# An antibody Fv against an Icd-like protein

The binder covered a surface of the host cell division inhibitor Icd-like protein from Gammaproteobacteria that was built mainly of strands, with a charged helix to one side and an acidic tail nearby. Nothing here was measured: all structures and effects on binding were predicted.

Target sequence: MREQPPTRHRPTLYLVYATPLADGRTVKDTVAARDEDEAYQKARELYPRDRFAVTVYLQSADDD

Starting Fv, numbered sequentially along each chain: VH: QVQLKESGPGLVAPSQSLSITCTVSGFSLSRSEVSWIRQPPGKGLEWLGVILRGGEAAYNSAFLSRLSISKDNSKSQVFLKMNSLQTDDTAIYYCVRIKNIRLDVWGAGTTVTVSS VL: DVLMTQTPLSLPVSLGDQASISCRSSQSLLFNPGINLLEWYLQKPGQSPQLLIYKASNRYSGVPDRFSGSGSGTDFTLKINRVEAEDLGLYYCFQVFTAIRTFGGGTKLEIK

The two are predicted to dock like this:
């Protein structure tokens, strides 16, 4: 198996807001993802929709 | 291209319920978040709540007992329902798209007057 | 909910003056080092609000460089270096640190 050169791409970080549907503080987290849809799916694995309201935002907000 | 348009009743009697429909175009509601914001005459902006891409809503605690926000992704519509209106609920009501945490595109607003 | 206190309520100026608007939050808006989740909006007469500043100090696309935001934690300032007639209107700070967002009370920028 041949060794590939290391990737130069840094993963894009997304802010995660996860607010319990029950009483509780919003949890702030980060996930690495290629795009917003992947970030949302990763966040949902950590914060299931039956217990949390979830949103994700690109951490570098200058990049539209 | 991206547009939001509010449609409401105009005049509502006290103690009645308010329903406003926000029709969106130019973006996918199923992957987006929309806030409701109001502005009473001569007063400041008041954040009411948000509908998240997954269909969950969060509300300003002052309105929690009488406010409901929902959506229909297939119709590209967001709904605001507010019960027990009083005269101080008179305001312009806006629906606003959230992109990258920012309120980037605003509807033109719909005026709701609560008067007997 | 996070209380946002904005001062002054009214700010009369002459064209060409520097204007400064203060915003104070009841809790820190610092998410990460250098990232404060505080925004500034301008509502011109007869118009919907428009974004000026995000993350406390970043100008939104198309916003003139006479607008600048500063501050961290609980204390934030919007400055307008040389006020122009098109800058008149209502200015709001807006916190996006919590799921329940909060506007400041507003500052009316008006000509003397």
């Amino acid at each position: 198996m041949r060794e590939q050169p290391p990737t130069r791409h840094r993963p894009t970080l997304y802010l995660v807001y996860a607010t319990p549907l029950a009483d509780g503080r919003t949890v702030k987290d980060t996930v690495a993802a290629r795009d917003e849809d992947e970030a949302y799916q990763k966040a949902r694995e950590l914060y299931p929709r039956d217990r949390f309201a979830v949103t994700v935002y690109l951490q570098s907000a200058d990049d539209d | 291209q991206v547009q939001l348009k509010e449609s409401g009743p105009g005049l509502v009697a006290p103690s009645q319920s308010l329903s406003i429909t926000c029709t969106v175009s130019g973006f996918s509601l199923s992957r987006s978040e929309v806030s409701w914001i109001r502005q009473p005459p001569g007063k400041g902006l008041e954040w009411l709540g948000v509908i998240l891409r997954g269909g969950e809503a969060a509300y300003n605690s002052a309105f929690l007992s009488r406010l409901s926000i929902s959506k229909d992704n297939s119709k590209s519509q967001v709904f605001l329902k507010m019960n027990s209106l009083q005269t101080d609920d008179t305001a312009i009501y806006y629906c606003v798209r959230i992109k990258n945490i920012r309120l980037d595109v605003w509807g033109a607003g719909t005026t709701v007057t609560v008067s007997s | 909910d996070v209380l946002m206190t904005q001062t002054p309520l009214s700010l009369p100026v002459s064209l060409g003056d520097q204007a400064s608007i203060s915003c104070r939050s009841s809790q820190s808006l610092l998410f990460n080092p250098g990232i404060n989740l505080l925004e500034w909006y301008l509502q011109k007469p007869g118009q919907s609000p428009q974004l000026l500043i995000y993350k406390a100090s970043n100008r939104y696309s198309g916003v003139p460089d006479r607008f600048s935001g500063s501050g961290s934690g609980t204390d934030f300032t919007l400055k307008i270096n040389r006020v122009e007639a098109e800058d008149l209107g209502l200015y709001y700070c807006f916190q996006v640190f919590t799921a329940i967002r909060t506007f400041g009370g507003g500052t009316k920028l008006e000509i003397k």

Each step was made on the working design, the best so far, and compared with it.

## 1. Light-chain position 37

With L to F at light-chain position 37, predicted affinity rose sharply. In CDR-L1, leucine had only grazed target Y17, whereas phenylalanine packed against target L15 and K28. The larger ring probably filled space between a leucine and the hydrocarbon stem of a lysine. Heavy-chain E56 also gained a salt bridge to target R49. The replacement was kept.

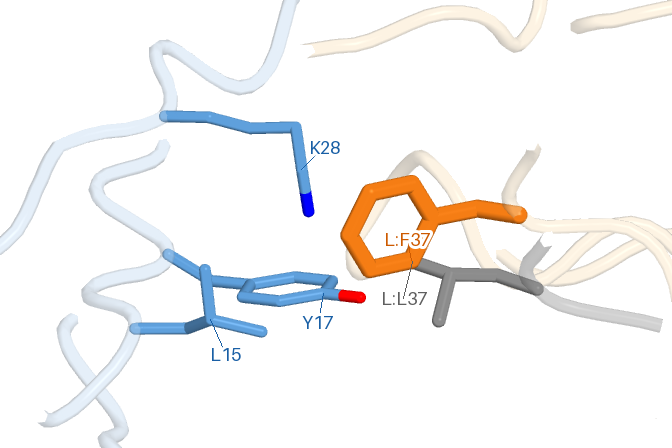
Light-chain L to F at position 37 beside target L15, Y17 and K28, with the old side chain gray, the new orange and the target blue. Each close-up shows one of several predicted models, with close polar atoms joined by dashes; the discussion ignores those that don't recur across predictions.

## 2. Position 58 of both chains

Together, A to V at heavy-chain position 58 and N to K at light-chain position 58 improved predicted binding. Valine brushed target A53, where alanine had made no lasting contact. Lysine traded asparagine's faint touch on target D63 for packing and a salt bridge with D62, which light-chain K55 now also bridged. Positive charge plausibly suited the acidic tail, though this step could not apportion credit. Both were kept.

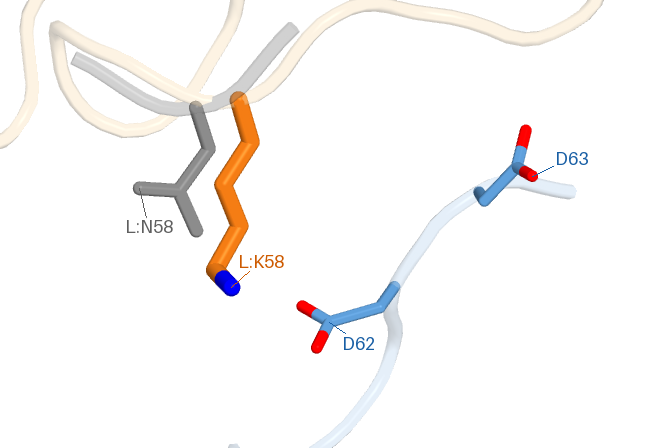
Light-chain N to K at position 58, with target D62 and D63.

## 3. Heavy-chain positions 53 and 100

For the variant with R to T at heavy-chain position 53 and N to H at position 100, predicted affinity fell steeply. No reliable binding pose emerged. Arginine had bridged to E36 and D37 of the target helix and packed on Y40, while asparagine had rested on target A61. Short, neutral threonine could not replace those bridges, but histidine may also have hurt. Both were discarded.

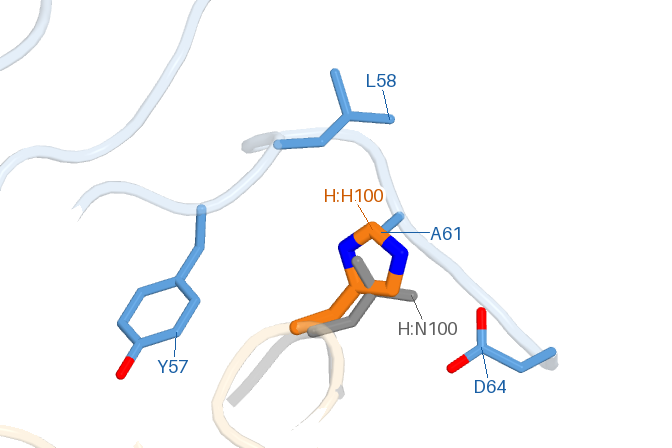
Heavy-chain N to H at position 100, laid onto the earlier pose near target Y57, L58, A61 and D64.

## 4. Heavy-chain positions 33 and 53

With E to M at heavy-chain position 33 and R to Y at position 53, modelled affinity sank far below that of the working design. Again the pose was uncertain. Glutamate had hydrogen-bonded to target T55 and Y57, a role methionine fills poorly, and tyrosine lacked arginine's charge for the acidic helix. Either loss might have sufficed, and neither replacement was kept.

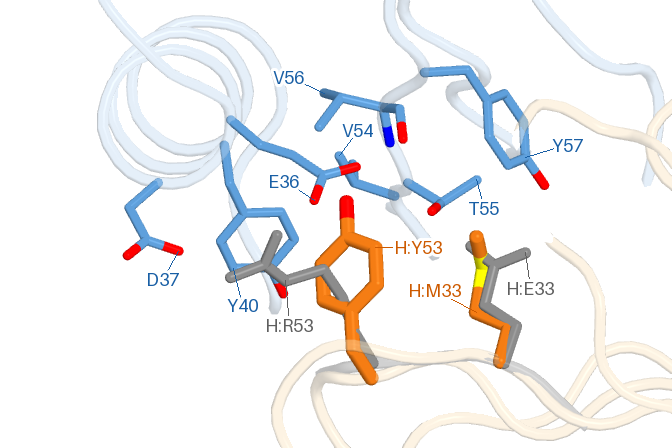
Heavy-chain E to M at position 33 and R to Y at 53, laid onto the earlier pose near target E36, D37, Y40, T55 and Y57.

## 5. Heavy-chain positions 98 and 100

I to T at heavy-chain position 98 and N to R at position 100 made the binder far inferior in predicted binding. Threonine lost isoleucine's marginal contact with target Y57, and arginine bridged to target E36 instead of resting on A61. Heavy-chain E33 also lost its hold on Y57, suggesting that the new salt bridge came with a disturbed central fit. Both were dropped.

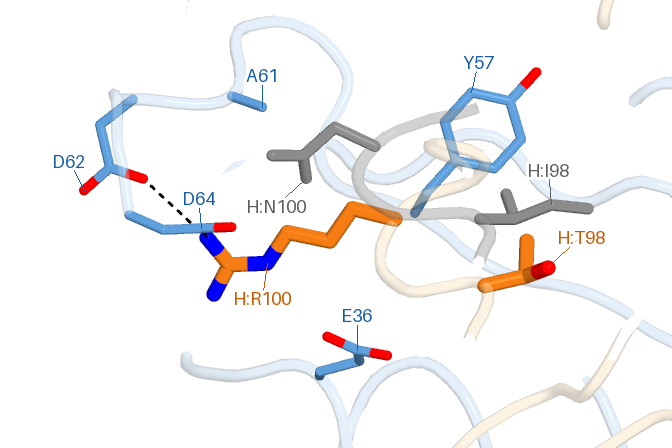
Heavy-chain I to T at position 98 and N to R at 100, with target E36, Y57 and A61.

## 6. Heavy-chain 102 and light-chain 37

Under R to N at heavy-chain position 102 and F to N at light-chain position 37, the modelled interface became much weaker. The heavy chain lost a hydrogen bond to the backbone of target A61. The light chain exchanged packing on target L15 and K28 for a hydrogen bond to Y17, probably poor compensation given the ring's value in step 1. The pair was discarded.

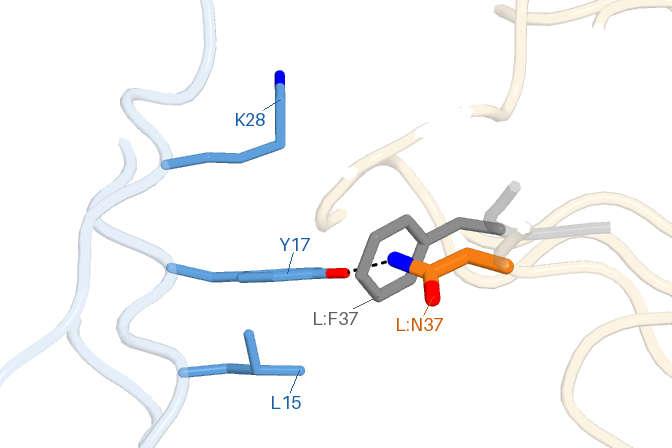
Light-chain F to N at position 37, with target L15, Y17 and K28.

## 7. Heavy-chain position 56

With E to Y at heavy-chain position 56, predicted affinity fell greatly, and no dependable pose remained. This CDR-H2 glutamate had bridged target R44 and R49 while packing on A53. A bulky, neutral ring presumably could not satisfy the two arginines. Glutamate stayed.

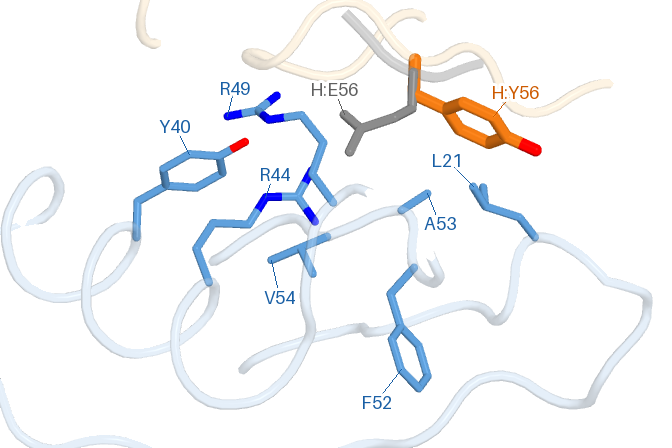
Heavy-chain E to Y at position 56, with target R44, R49 and A53.

## 8. Heavy-chain position 33

E to L at heavy-chain position 33 severely weakened predicted binding. Leucine still packed on target Y57, but the hydrogen bonds to T55 and Y57 vanished. Made alone, this replacement suggested that the two hydroxyl groups needed a polar partner and that packing was insufficient. It was dropped.

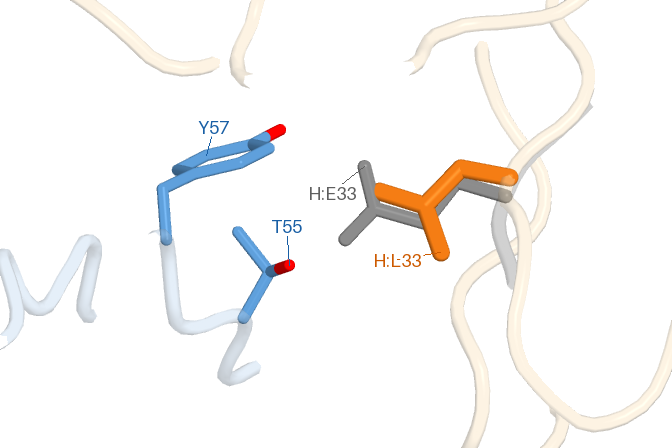
Heavy-chain E to L at position 33, with target T55 and Y57.

## 9. Heavy-chain 56 and light-chain 58

For the variant with E to D at heavy-chain position 56 and K to N at light-chain position 58, predicted affinity fell. Aspartate held target R44 and A53 but lost R49, while asparagine only skimmed target D62. Salt bridges had thus gone at two sites, and either could have mattered. Neither replacement was kept.

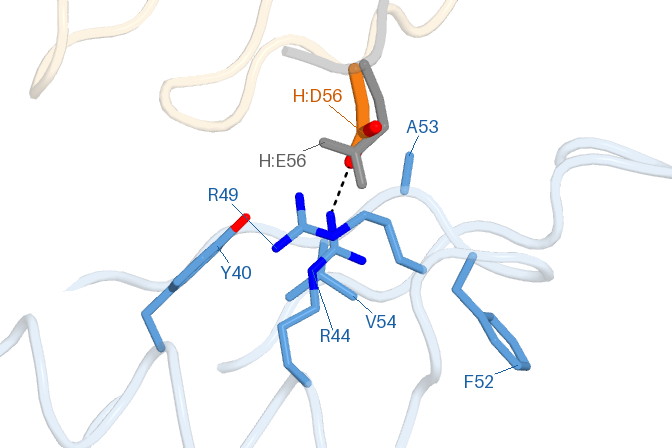
Heavy-chain E to D at position 56, with target R44, R49 and A53.

## 10. Heavy-chain position 56

With E to D at heavy-chain position 56 alone, modelled affinity stayed about level. Aspartate now bridged both target arginines, packed on A53 and added a hydrogen bond to the backbone of V54. Charge apparently mattered more than length, which pointed to the lost light-chain lysine as the cost in step 9. The working design retained glutamate.

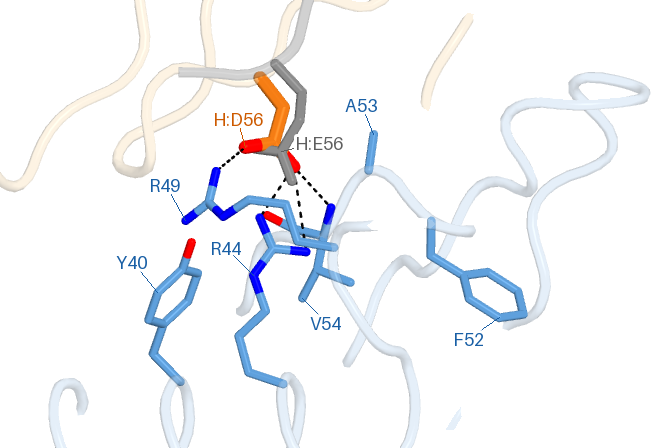
Heavy-chain E to D at position 56, with target R44, R49, A53 and V54.

## 11. Heavy-chain 54 and light-chain 98

G to K at heavy-chain position 54 and T to S at light-chain position 98 made the binder superior in predicted binding. Glycine's backbone hydrogen bond to target R49 gave way to lysine packing on Y40, and serine hydrogen-bonded to target T26, where threonine had only packed. Heavy-chain R31 gained a salt bridge to target E36, although heavy-chain R53 lost its bridge to D37. Either replacement could have driven the gain, and both were carried forward.

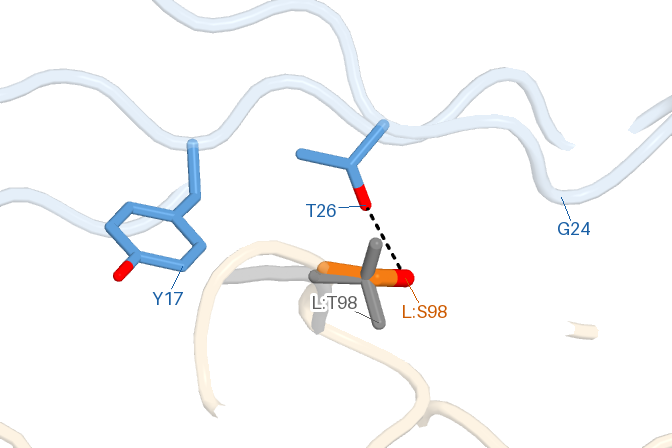
Light-chain T to S at position 98, with target Y17, G24 and T26.

## 12. Light-chain positions 33 and 98

Under P to L at light-chain position 33 and S to Q at position 98, the modelled interface became neither clearly stronger nor weaker. Leucine lost proline's packing on target Q59. Glutamine kept the hydrogen bond to target T26, adding packing and a bond to its backbone. The effects may have cancelled, or both been small. Neither was adopted.

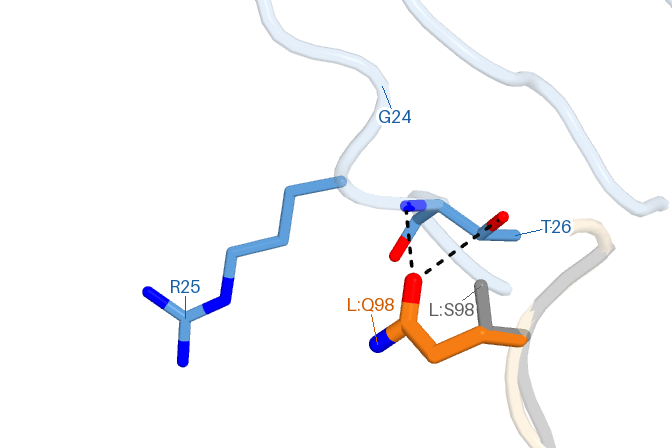
Light-chain S to Q at position 98, with target G24, R25 and T26.

## 13. Heavy-chain positions 33 and 99

With E to Q at heavy-chain position 33 and K to R at position 99, predicted affinity fell sharply, leaving no trustworthy pose. Lysine had made no stable target contact, so suspicion fell on glutamine. Its neutral amide may have been a poorer partner for target T55 and Y57 than a carboxylate, though arginine could have disturbed CDR-H3. Both were discarded.

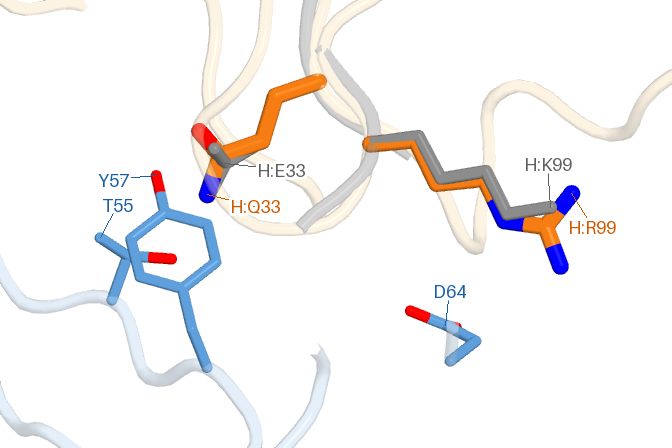
Heavy-chain E to Q at position 33 and K to R at 99, laid onto the earlier pose near target T55, Y57 and D64.

## 14. Heavy-chain position 102

R to K at heavy-chain position 102 had little effect on predicted binding. Lysine only grazed target A61, losing arginine's hydrogen bond to its backbone. That bond seemed dispensable, at least while a positive charge remained near the acidic tail. Arginine stayed.

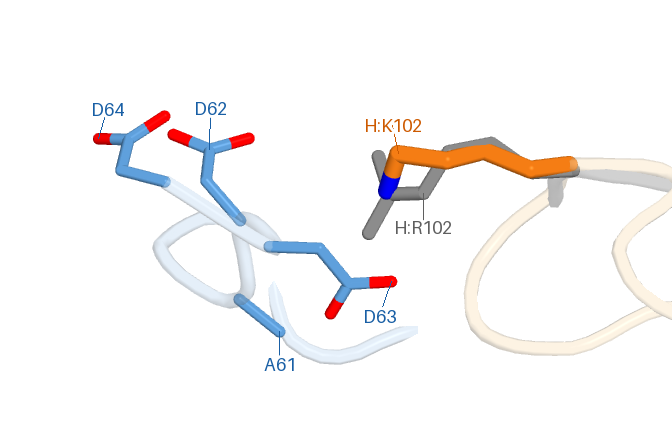
Heavy-chain R to K at position 102, with target A61, D62, D63 and D64.

## 15. Position 98 of both chains

For the variant with I to Y at heavy-chain position 98 and S to Q at light-chain position 98, predicted affinity fell. Tyrosine packed on target Y57, which isoleucine had scarcely reached, and glutamine repeated its extra contacts with target T26. These contacts did not explain the decline. Because glutamine had been tolerated in step 12, tyrosine was the likelier cause. Both were dropped.

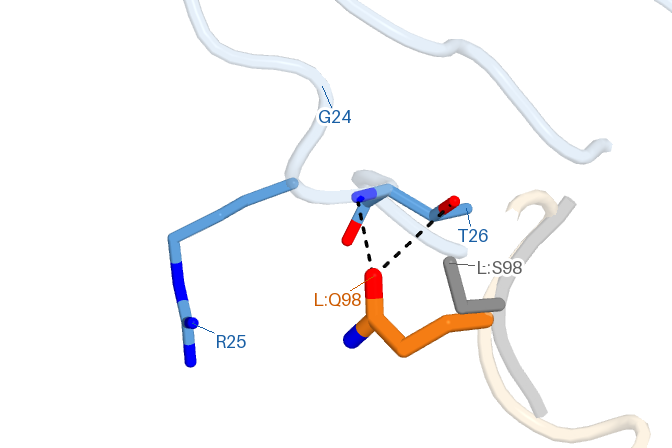
Light-chain S to Q at position 98, with target G24, R25 and T26.

## What the target wants from a binder

The best design came from step 11 and was predicted to bind far better than the start. It carried heavy-chain K54 and V58 and light-chain F37, K58 and S98.

Final design: VH: QVQLKESGPGLVAPSQSLSITCTVSGFSLSRSEVSWIRQPPGKGLEWLGVILRKGEAVYNSAFLSRLSISKDNSKSQVFLKMNSLQTDDTAIYYCVRIKNIRLDVWGAGTTVTVSS VL: DVLMTQTPLSLPVSLGDQASISCRSSQSLLFNPGINFLEWYLQKPGQSPQLLIYKASKRYSGVPDRFSGSGSGTDFTLKINRVEAEDLGLYYCFQVFSAIRTFGGGTKLEIK

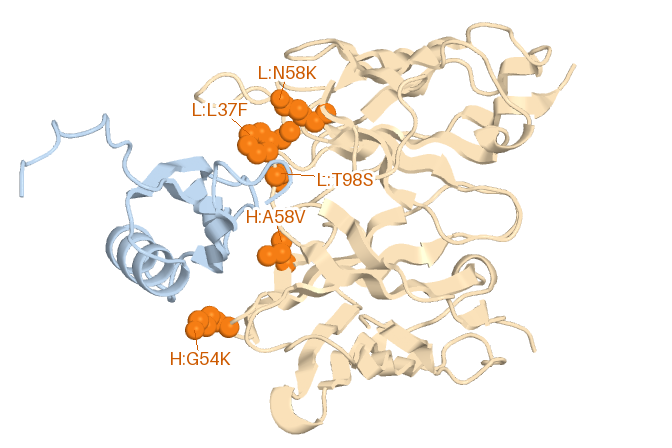
The final complex, with the target pale blue, the binder pale orange and side chains that differ from the start as orange spheres.

The predictions favored glutamate at heavy-chain 33 for target T55 and Y57, either acidic residue at heavy-chain 56 for target R44, and an aromatic ring at light-chain 37 against target L15 and K28. With less direct support, they favored arginine at heavy-chain 53 facing the helix, lysine at heavy-chain 54 on target Y40, lysine at light-chain 58 beside target D62, and a hydrogen-bonding side chain at light-chain 98 for target T26. Heavy-chain 102 accepted arginine or lysine.

They disfavored neutral replacements for the two heavy-chain glutamates and, from paired changes only, altering heavy-chain R53, I98 or N100. Added contacts did not make up for disturbing these charged and aromatic anchors.